Substitutions in a minibinder directed at a winged helix DNA-binding protein

The target was a winged helix DNA-binding protein from Sphingobium phenoxybenzoativorans.

Target sequence: MDSISREGGDGDRRSKIFTDGEGSNLALVARRLLKESDLRGAFFGPASFSDPAWHILLDLFVAAAERKRVSVSSLCVAARVPSSTALRWIKHLTDAGLIGRTADHEDRRRFFIHIEPQAFADMAAYLARISGGTSPVTQEMAAPRQG

Starting binder sequence: MTYMELYDMALEILEKPKTVEEAKRMIKRYKKAAKEFLKKDPSYLEMYKVHMKAARELLEELRRKEAQ

Here is the predicted structure of the unmutated complex.
């Protein structure tokens, strides 16, 4: 009864529907990636591991999973590059449809940046794959498939 | 002029000018518009500082290219 009920629900990390619990776990993975990137910069120099587009997407994914809003200035810091470079990448990602602008209904003096739903879903799928819980390597060790 | 229009004007500084002179003209226009907006909405100051920092970084980049 208990195990069978759990077995009938294969909607955990294999489901295409992301629950609050799954979003929180994936946000922790994204934070770990950001922390590891900072550590590599501290050990080997930040210029060697600069990937501002990736840092922007990870930061926005975490914010979306935590239902927090992100200002442009905060996102420039999160990109870990000079402001001109960060702003160029924010524009490029906006033009590519991966991130968007959110108007503040209460404060029209500014807007916020959000990750678009498809980009959020793609990031969630990527993070799930590398986290080991739904990684093809972890669950498909007997039949690893590579592109 | 709206916040979004001002933001987009500042982004054009990072993309369109090919020379220091072009960038200086665009920065001057942005500063004038931002100064007027700041009279109505002082909270724009933080974003103005971010855009001016980015504009100075672009100017240095263009100066290096022109010195080659």
């Amino acid at each position: 009864m208990d195990s069978i009920s759990r077995e009938g629900g294969d909607g955990d990390r294999r489901s295409k529907i992301f629950t609050d619990g799954e979003g929180s776990n994936l946000a922790l993975v994204a934070r770990r990636l950001l922390k590891e990137s900072d550590l590599r910069g501290a050990f080997f120099g930040p210029a060697s591991f600069s990937d501002p587009a990736w840092h922007i997407l990870l930061d926005l994914f975490v914010a979306a999973a935590e239902r927090k809003r992100v200002s442009v200035s905060s996102l420039c810091v999160a990109a870990r590059v000079p402001s001109s470079t960060a702003l160029r990448w924010i524009k490029h990602l906006t033009d590519a449809g991966l991130i968007g602008r959110t108007a503040d209904h209460e404060d029209r003096r500014r807007f916020f940046i959000h990750i678009e739903p498809q980009a959020f879903a793609d990031m969630a799928a990527y993070l799930a794959r590398i986290s080991g819980g739904t990684s093809p390597v972890t669950q498909e060790m007997a039949a690893p498939r590579q592109g | 002029m709206t916040y979004m229009e001002l933001y987009d004007m500042a982004l054009e500084i990072l993309e369109k000018p090919k020379t220091v002179e072009e960038a200086k003209r665009m920065i001057k226009r942005y500063k004038k518009a931002a100064k007027e907006f700041l009279k109505k909405d002082p909270s724009y100051l933080e974003m103005y500082k971010v855009h001016m920092k980015a504009a100075r970084e672009l100017l240095e980049e263009l100066r290096r290219k022109e010195a080659q």

Nothing was tested at the bench, so every structure and every effect on binding described here is a prediction.

When Y3F and E57W were introduced into the starting binder, the predicted verdict for binding was impairment. Y3, in the binder's first helix, had rested against target R109 and F111. E57, in its third helix, had touched target P82 and hydrogen-bonded to S84 and to the backbone of S83 and S84. The mutant could not be placed reliably on the target. Tryptophan cannot accept hydrogen bonds as a carboxylate does, a plausible cause, although the two substitutions were not separated. The starting design remained the current lead.

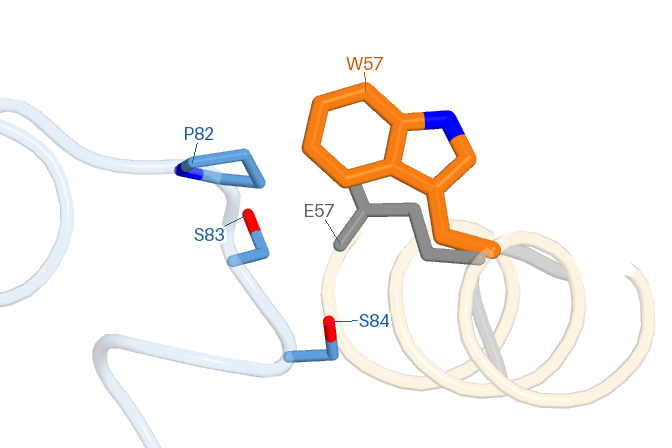
E57W laid onto the earlier design's pose beside target P82, S83 and S84, with the old side chain gray, the new one orange and target residues blue. Throughout, dashed lines are the polar contacts of just the one model drawn; the text counts only contacts that most of the models share.

For Y3K with A54W, predicted binding went down, and no dependable complex emerged. Binder A54, in the third helix, had sat against target S83 and S84, where an indole may not fit. Lysine at position 3 would also bring a positive charge close to target R109. Either could have been responsible, and neither was kept.

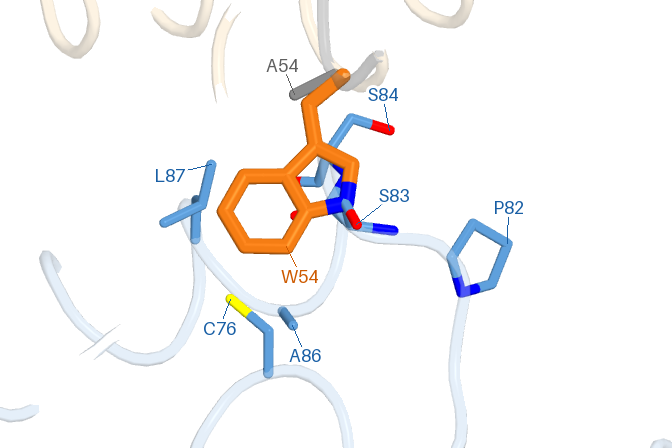
A54W laid onto the earlier design's pose among target residues including S83, S84 and L87.

With E15H, the binder was predicted to hold the target about as firmly as before. Histidine lay against target K91, as the first-helix glutamate had, although binder M4, L11 and L14 lost interactions with target R101, K91 and R88, respectively. A negative charge therefore seemed dispensable at position 15. The current lead was unchanged.

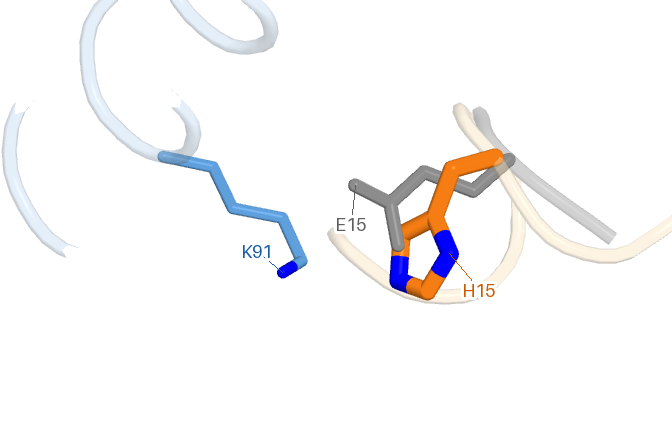
E15H beside target K91.

When it came to M47Q, modelled binding got much better. The methionine, in the binder's third helix, had touched target V72. Glutamine kept that contact, reached S73 and hydrogen-bonded to its backbone, while binder V50 gained a contact with target C76. An amide on a side chain of similar length may suit a spot where a nonpolar residue adjoins an available backbone group. This mutant became the current lead.

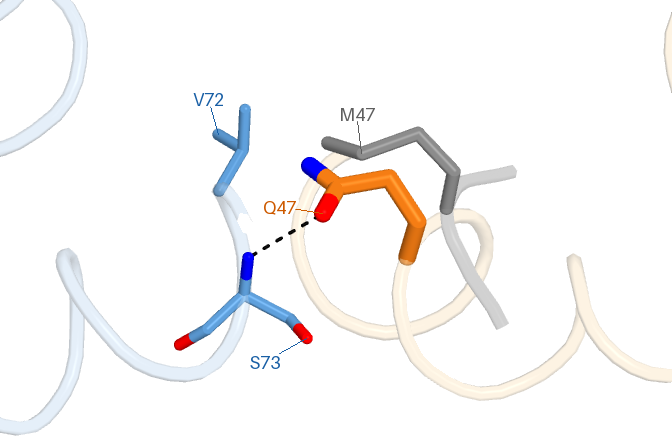
M47Q beside target V72 and S73.

Once E61D was introduced, the computed result was impaired binding. Binder E61, in the third helix, had formed a salt bridge with target R88, whereas aspartate made no lasting contact. Binder L11 also parted from target L87, and Q47 no longer nestled against target S73. The charge was the same, so the likely fault was reach, aspartate being one methylene shorter. E61 was retained.

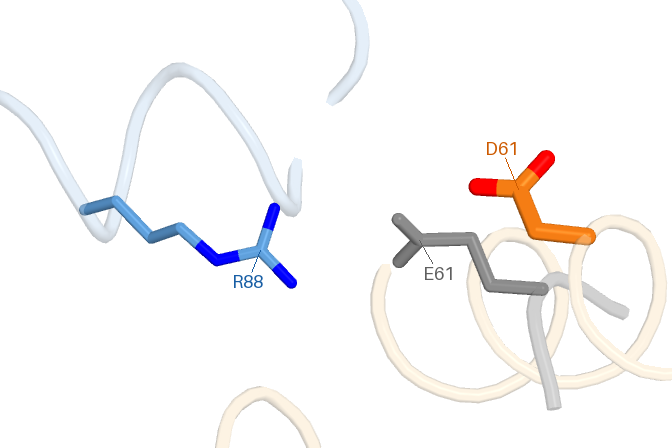
E61D and target R88.

For Y3F combined with E61D, expected binding went down. The salt bridge to target R88 was again absent. Phenylalanine preserved the contacts that binder Y3 made with target R109, R110 and F111 in the current lead, but not its backbone-to-backbone hydrogen bond with R109. Since E61D alone had been similarly costly, no separate penalty could be assigned to Y3F. The pair was dropped.

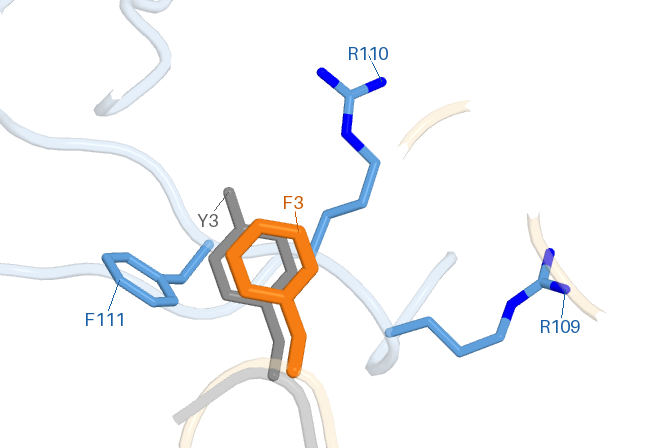
Y3F beside target R109, R110 and F111.

With E57D, the binder held the target far less firmly in the prediction, and its position on the target became uncertain. The glutamate had lain along target P82, S83 and S84, hydrogen-bonding to the backbone of both serines and to the S84 side chain. These serines begin a helix, where exposed backbone NH groups welcome a carboxylate. Aspartate was probably too short to cap the helix from the same position, and E57 stayed.

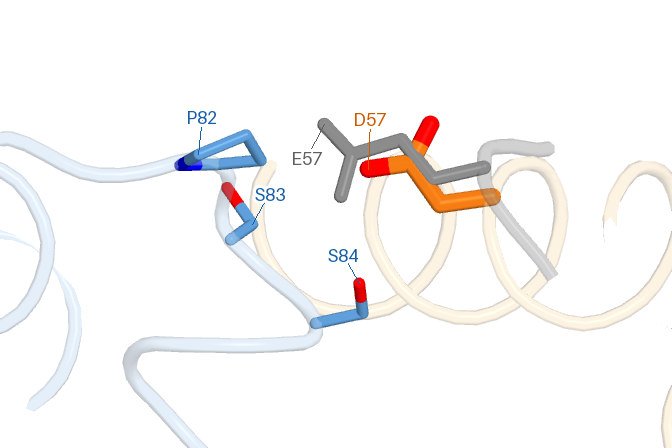
E57D beside target P82, S83 and S84.

As for E57K, predicted binding got worse. Lysine, which donates hydrogen bonds rather than accepting them, failed to engage the target, and the binder settled in a different position. Binder Y3 left target R109 and R110 for R101, while M4 left R101 for K91 and T94. Losing the anchor at the serines apparently altered the fit even at the far end of the interface. The substitution was not kept.

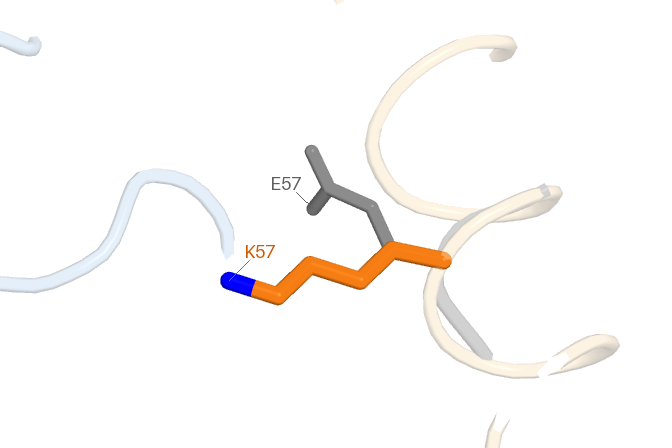
E57K, with the old binder laid onto the new pose and no target residue near enough to be drawn.

When F37I and E57K were introduced together, the predicted verdict was severe impairment, with no trustworthy arrangement of the two chains. Binder F37, in the second helix, had only grazed target R109. This mutant fared worse than E57K alone, suggesting that the aromatic ring mattered, at least once the serine anchor was gone. Its slight target contact did not explain why. The current lead stood.

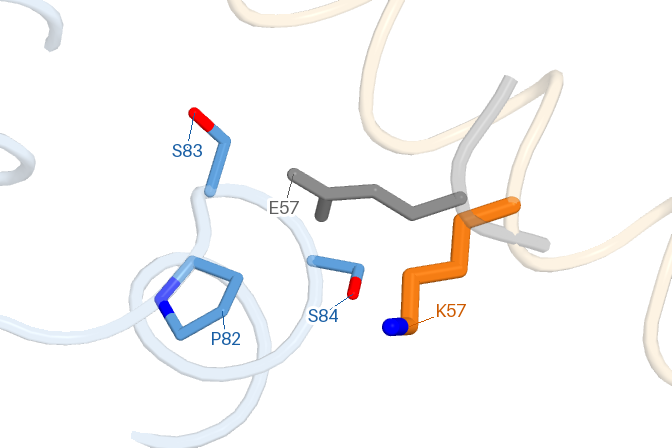
E57K beside target P82, S83 and S84.

For Q47V with E57D, computed binding fell sharply and the binder had no well-defined placement. Valine lacks the amide with which binder Q47 had bonded to the backbone of target S73. However, E57D had been just as damaging by itself, so this mutant revealed little about valine. Both were discarded.

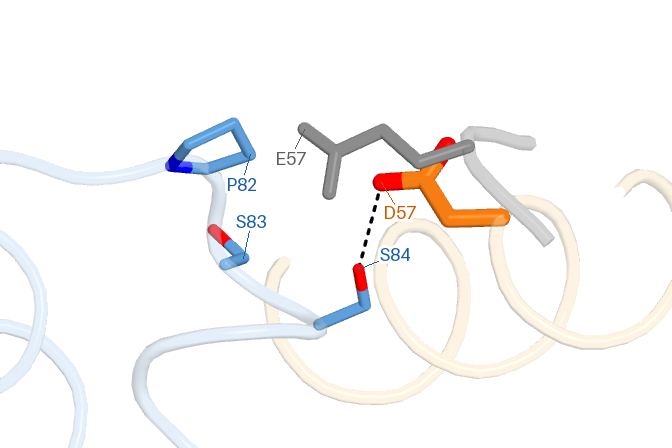
The E57D substitution of the double mutant, near target P82, S83 and S84.

With L11F, the binder was expected to hold the target much less firmly. Leucine, in the binder's first helix, had lain against target L87 and K91, and phenylalanine touched the same residues. The contacts thus left the loss unexplained, although a broad, rigid ring may fit this surface less comfortably than a branched aliphatic chain. L11 was retained.

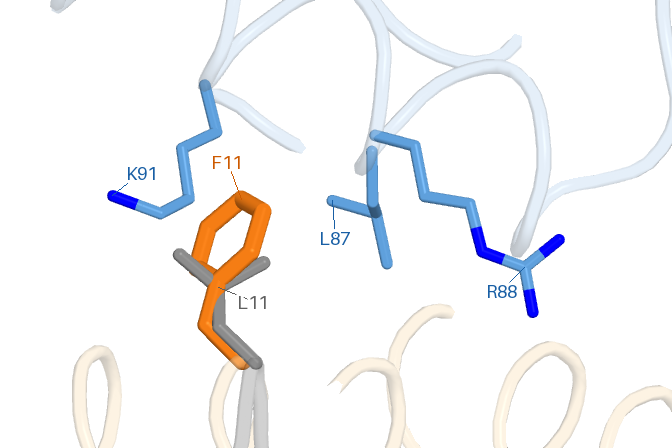
L11F beside target L87, R88 and K91.

In the case of K40E and E57R, modelled binding got much worse, and no credible complex was obtained. Binder K40, in the second helix, had only brushed target R109. An acid there might attract the arginine, but any such benefit failed to rescue the mutant. Arginine at position 57, like lysine, could not accept hydrogen bonds from the target's serine backbone and was the likelier culprit. Neither substitution was carried forward.

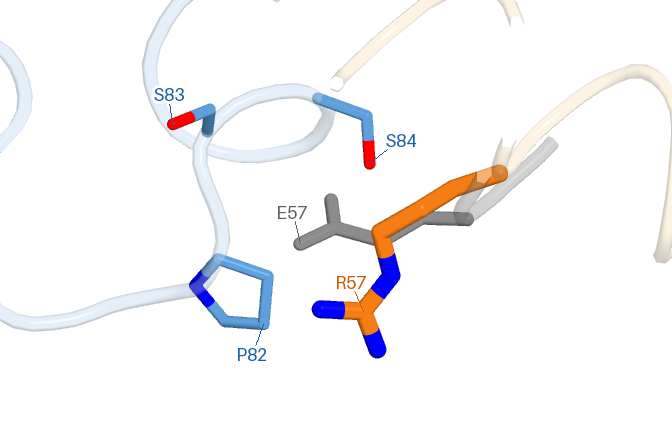
E57R beside target P82, S83 and S84.

On introducing Y3F and M4F, the predicted effect was impairment. These neighbors in the binder's first helix kept their partners on the target: R109, R110 and F111 for position 3, and R101 and F111 for position 4. The backbone hydrogen bond from position 3 to R109 was lost. That loss, or a stiff ring replacing flexible methionine, may have contributed, but the two could not be told apart. The current lead was kept.

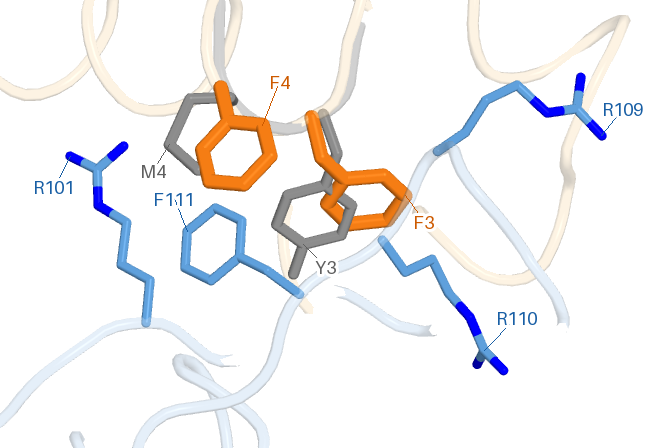
Y3F and M4F beside target R101, R109, R110 and F111.

For Y3I with Y44F, predicted binding went up. Isoleucine maintained contact with target R109, R110 and F111 without the backbone hydrogen bond, so neither that bond nor an aromatic ring appeared essential. Binder position 44, in the third helix, had no persistent target contact before or after. Binder Q47 even lost its interactions with target V72 and S73, including the hydrogen bond that had accompanied its arrival. The contacts did not account for the gain, and neither substitution could be credited alone. Both entered the current lead.

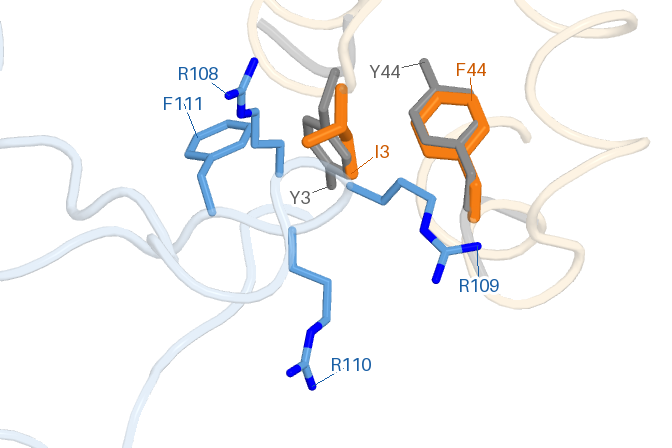
Y3I and Y44F, with target R108, R109, R110 and F111.

With Y7K and E57D, the binder's computed hold on the target was far weaker, and its placement was unresolved. Y7, in the binder's first helix, had spanned target V72, R101 and F111. Lysine would remove that aromatic surface and put a positive charge near R101, but the known cost of E57D masked any effect of its own. The mutant was set aside.

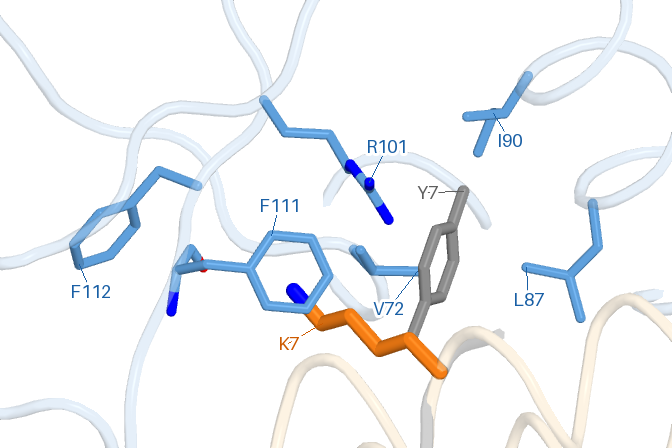
Y7K laid onto the earlier design's pose among target residues including V72, R101 and F111.

When it came to M4E with L11F, expected binding got much worse. Binder F11 again touched target L87 and K91. Glutamate at position 4 kept methionine's contact with target F111 but lost R101, despite their opposite charges. Binder Y7 also lost R101, and I3 and F37 lost target R109. A backbone hydrogen bond from binder L14 to target R88 and renewed contact between Q47 and target V72 did not compensate. L11F alone could have explained the outcome, and neither substitution was kept.

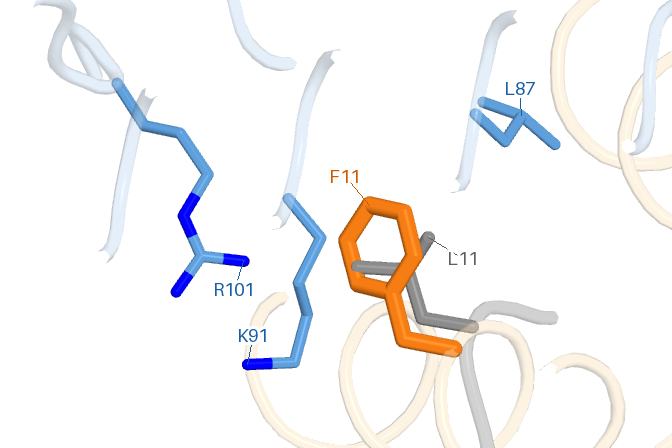
L11F with target L87, K91 and R101.

When I3Q and L11D were introduced, the predicted verdict was a large impairment. Binder Q3 hydrogen-bonded to the backbone of target R109 and still touched R110 and F111. Binder D11 stayed against target K91 and formed a salt bridge with R101, but gave up L87. Binder L14 and Q47 made the same gains as in the preceding mutant, while E57 fitted less closely against target S84. The new polar bonds may not have repaid the loss of nonpolar surface and the cost of stripping water from polar groups. The current lead stood.

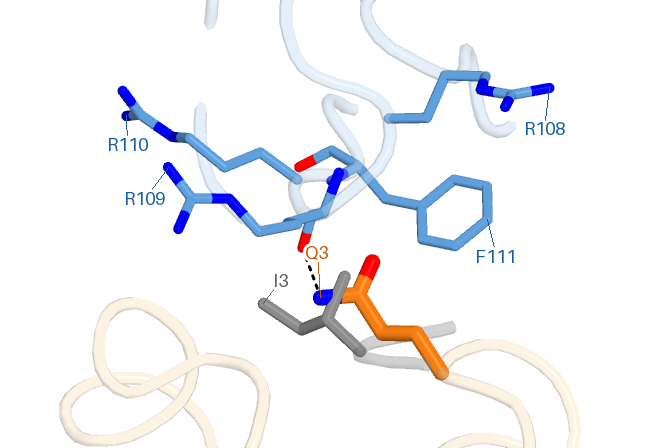
I3Q beside target R108, R109, R110 and F111.

For D41G with K53R, modelled binding went up. Binder D41, in the loop before the third helix, had formed a salt bridge with target R109 in the starting design but merely leaned on it in the current lead. Glycine scarcely reached it. In the binder's third helix, R53 touched target S83 as lysine had. The gains lay elsewhere, with binder K40 meeting target R109, S43 hydrogen-bonding to target D107 and M4 reaching target T102. Glycine may have let the binder's loop settle against the target's, although its effect was not separated from that of K53R. This mutant became the current lead.

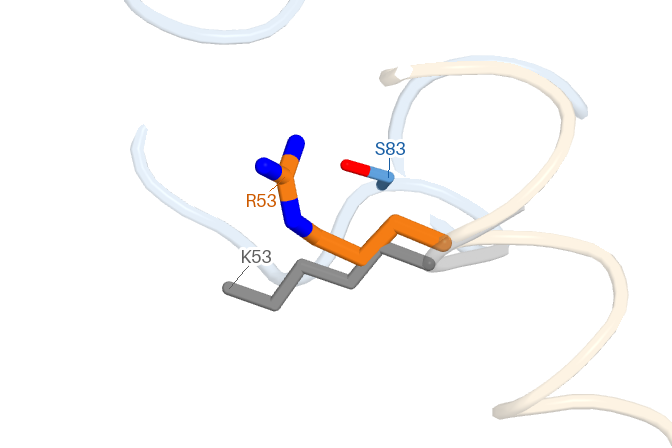
K53R beside target S83.

With E15R, the binder was predicted to hold the target far less firmly. Glutamate had lain against target K91, but arginine found no stable partner and the binder moved. Binder L14 lost contact with target R88, and E57 no longer lay against target S83. Since largely neutral histidine had been tolerated here, repulsion from the target's K91 and nearby R88 was a reasonable inference. The substitution was not kept.

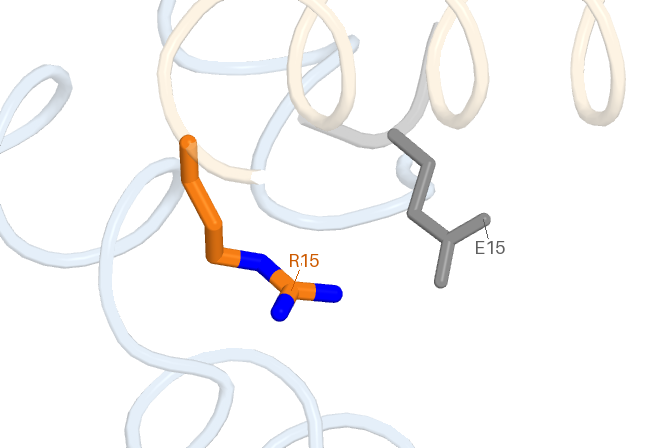
E15R, with the old binder laid onto the new pose and no target residue within drawing range.

The best design overall carried Y3I, D41G, Y44F, M47Q and K53R. It was predicted to bind far better than the starting design, and its interface was modelled with confidence.

Final binder sequence: MTIMELYDMALEILEKPKTVEEAKRMIKRYKKAAKEFLKKGPSFLEQYKVHMRAARELLEELRRKEAQ

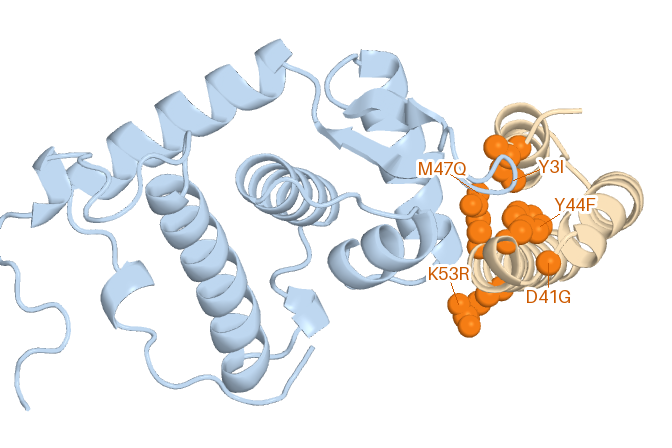
The whole final complex, with the target pale blue, the binder pale orange and side chains that differ from the start as orange spheres.

For this target, the predictions favored a full-length glutamate at binder position 57 to cap the helix at target S83 and S84, and another at position 61 to reach target R88. Aspartate served at neither, and every mutant that replaced E57 fared worse. Glutamine was strongly preferred to methionine at position 47, although its hydrogen bond to target S73 did not persist and it finally lay against target V72 and F111.

Along the first helix, the favored design presented largely nonpolar side chains: binder I3, M4 and Y7 around target F111, L11 against target K91, and L14 against target S84, L87 and R88. Binder D8 paired with target R101, though it was never varied. Near the target's loop, binder F37, K40 and S43 engaged R109, with S43 also bonding to D107. G41 with R53, like I3 with F44, was supported only as a pair.

The clearest things to avoid were shortening either anchoring glutamate, placing a positive charge at position 15 or 57, and putting phenylalanine at position 11. More tentatively, the predictions favored keeping position 54 small and position 11 nonpolar. Added hydrogen bonds and salt bridges were no guarantee of better predicted binding.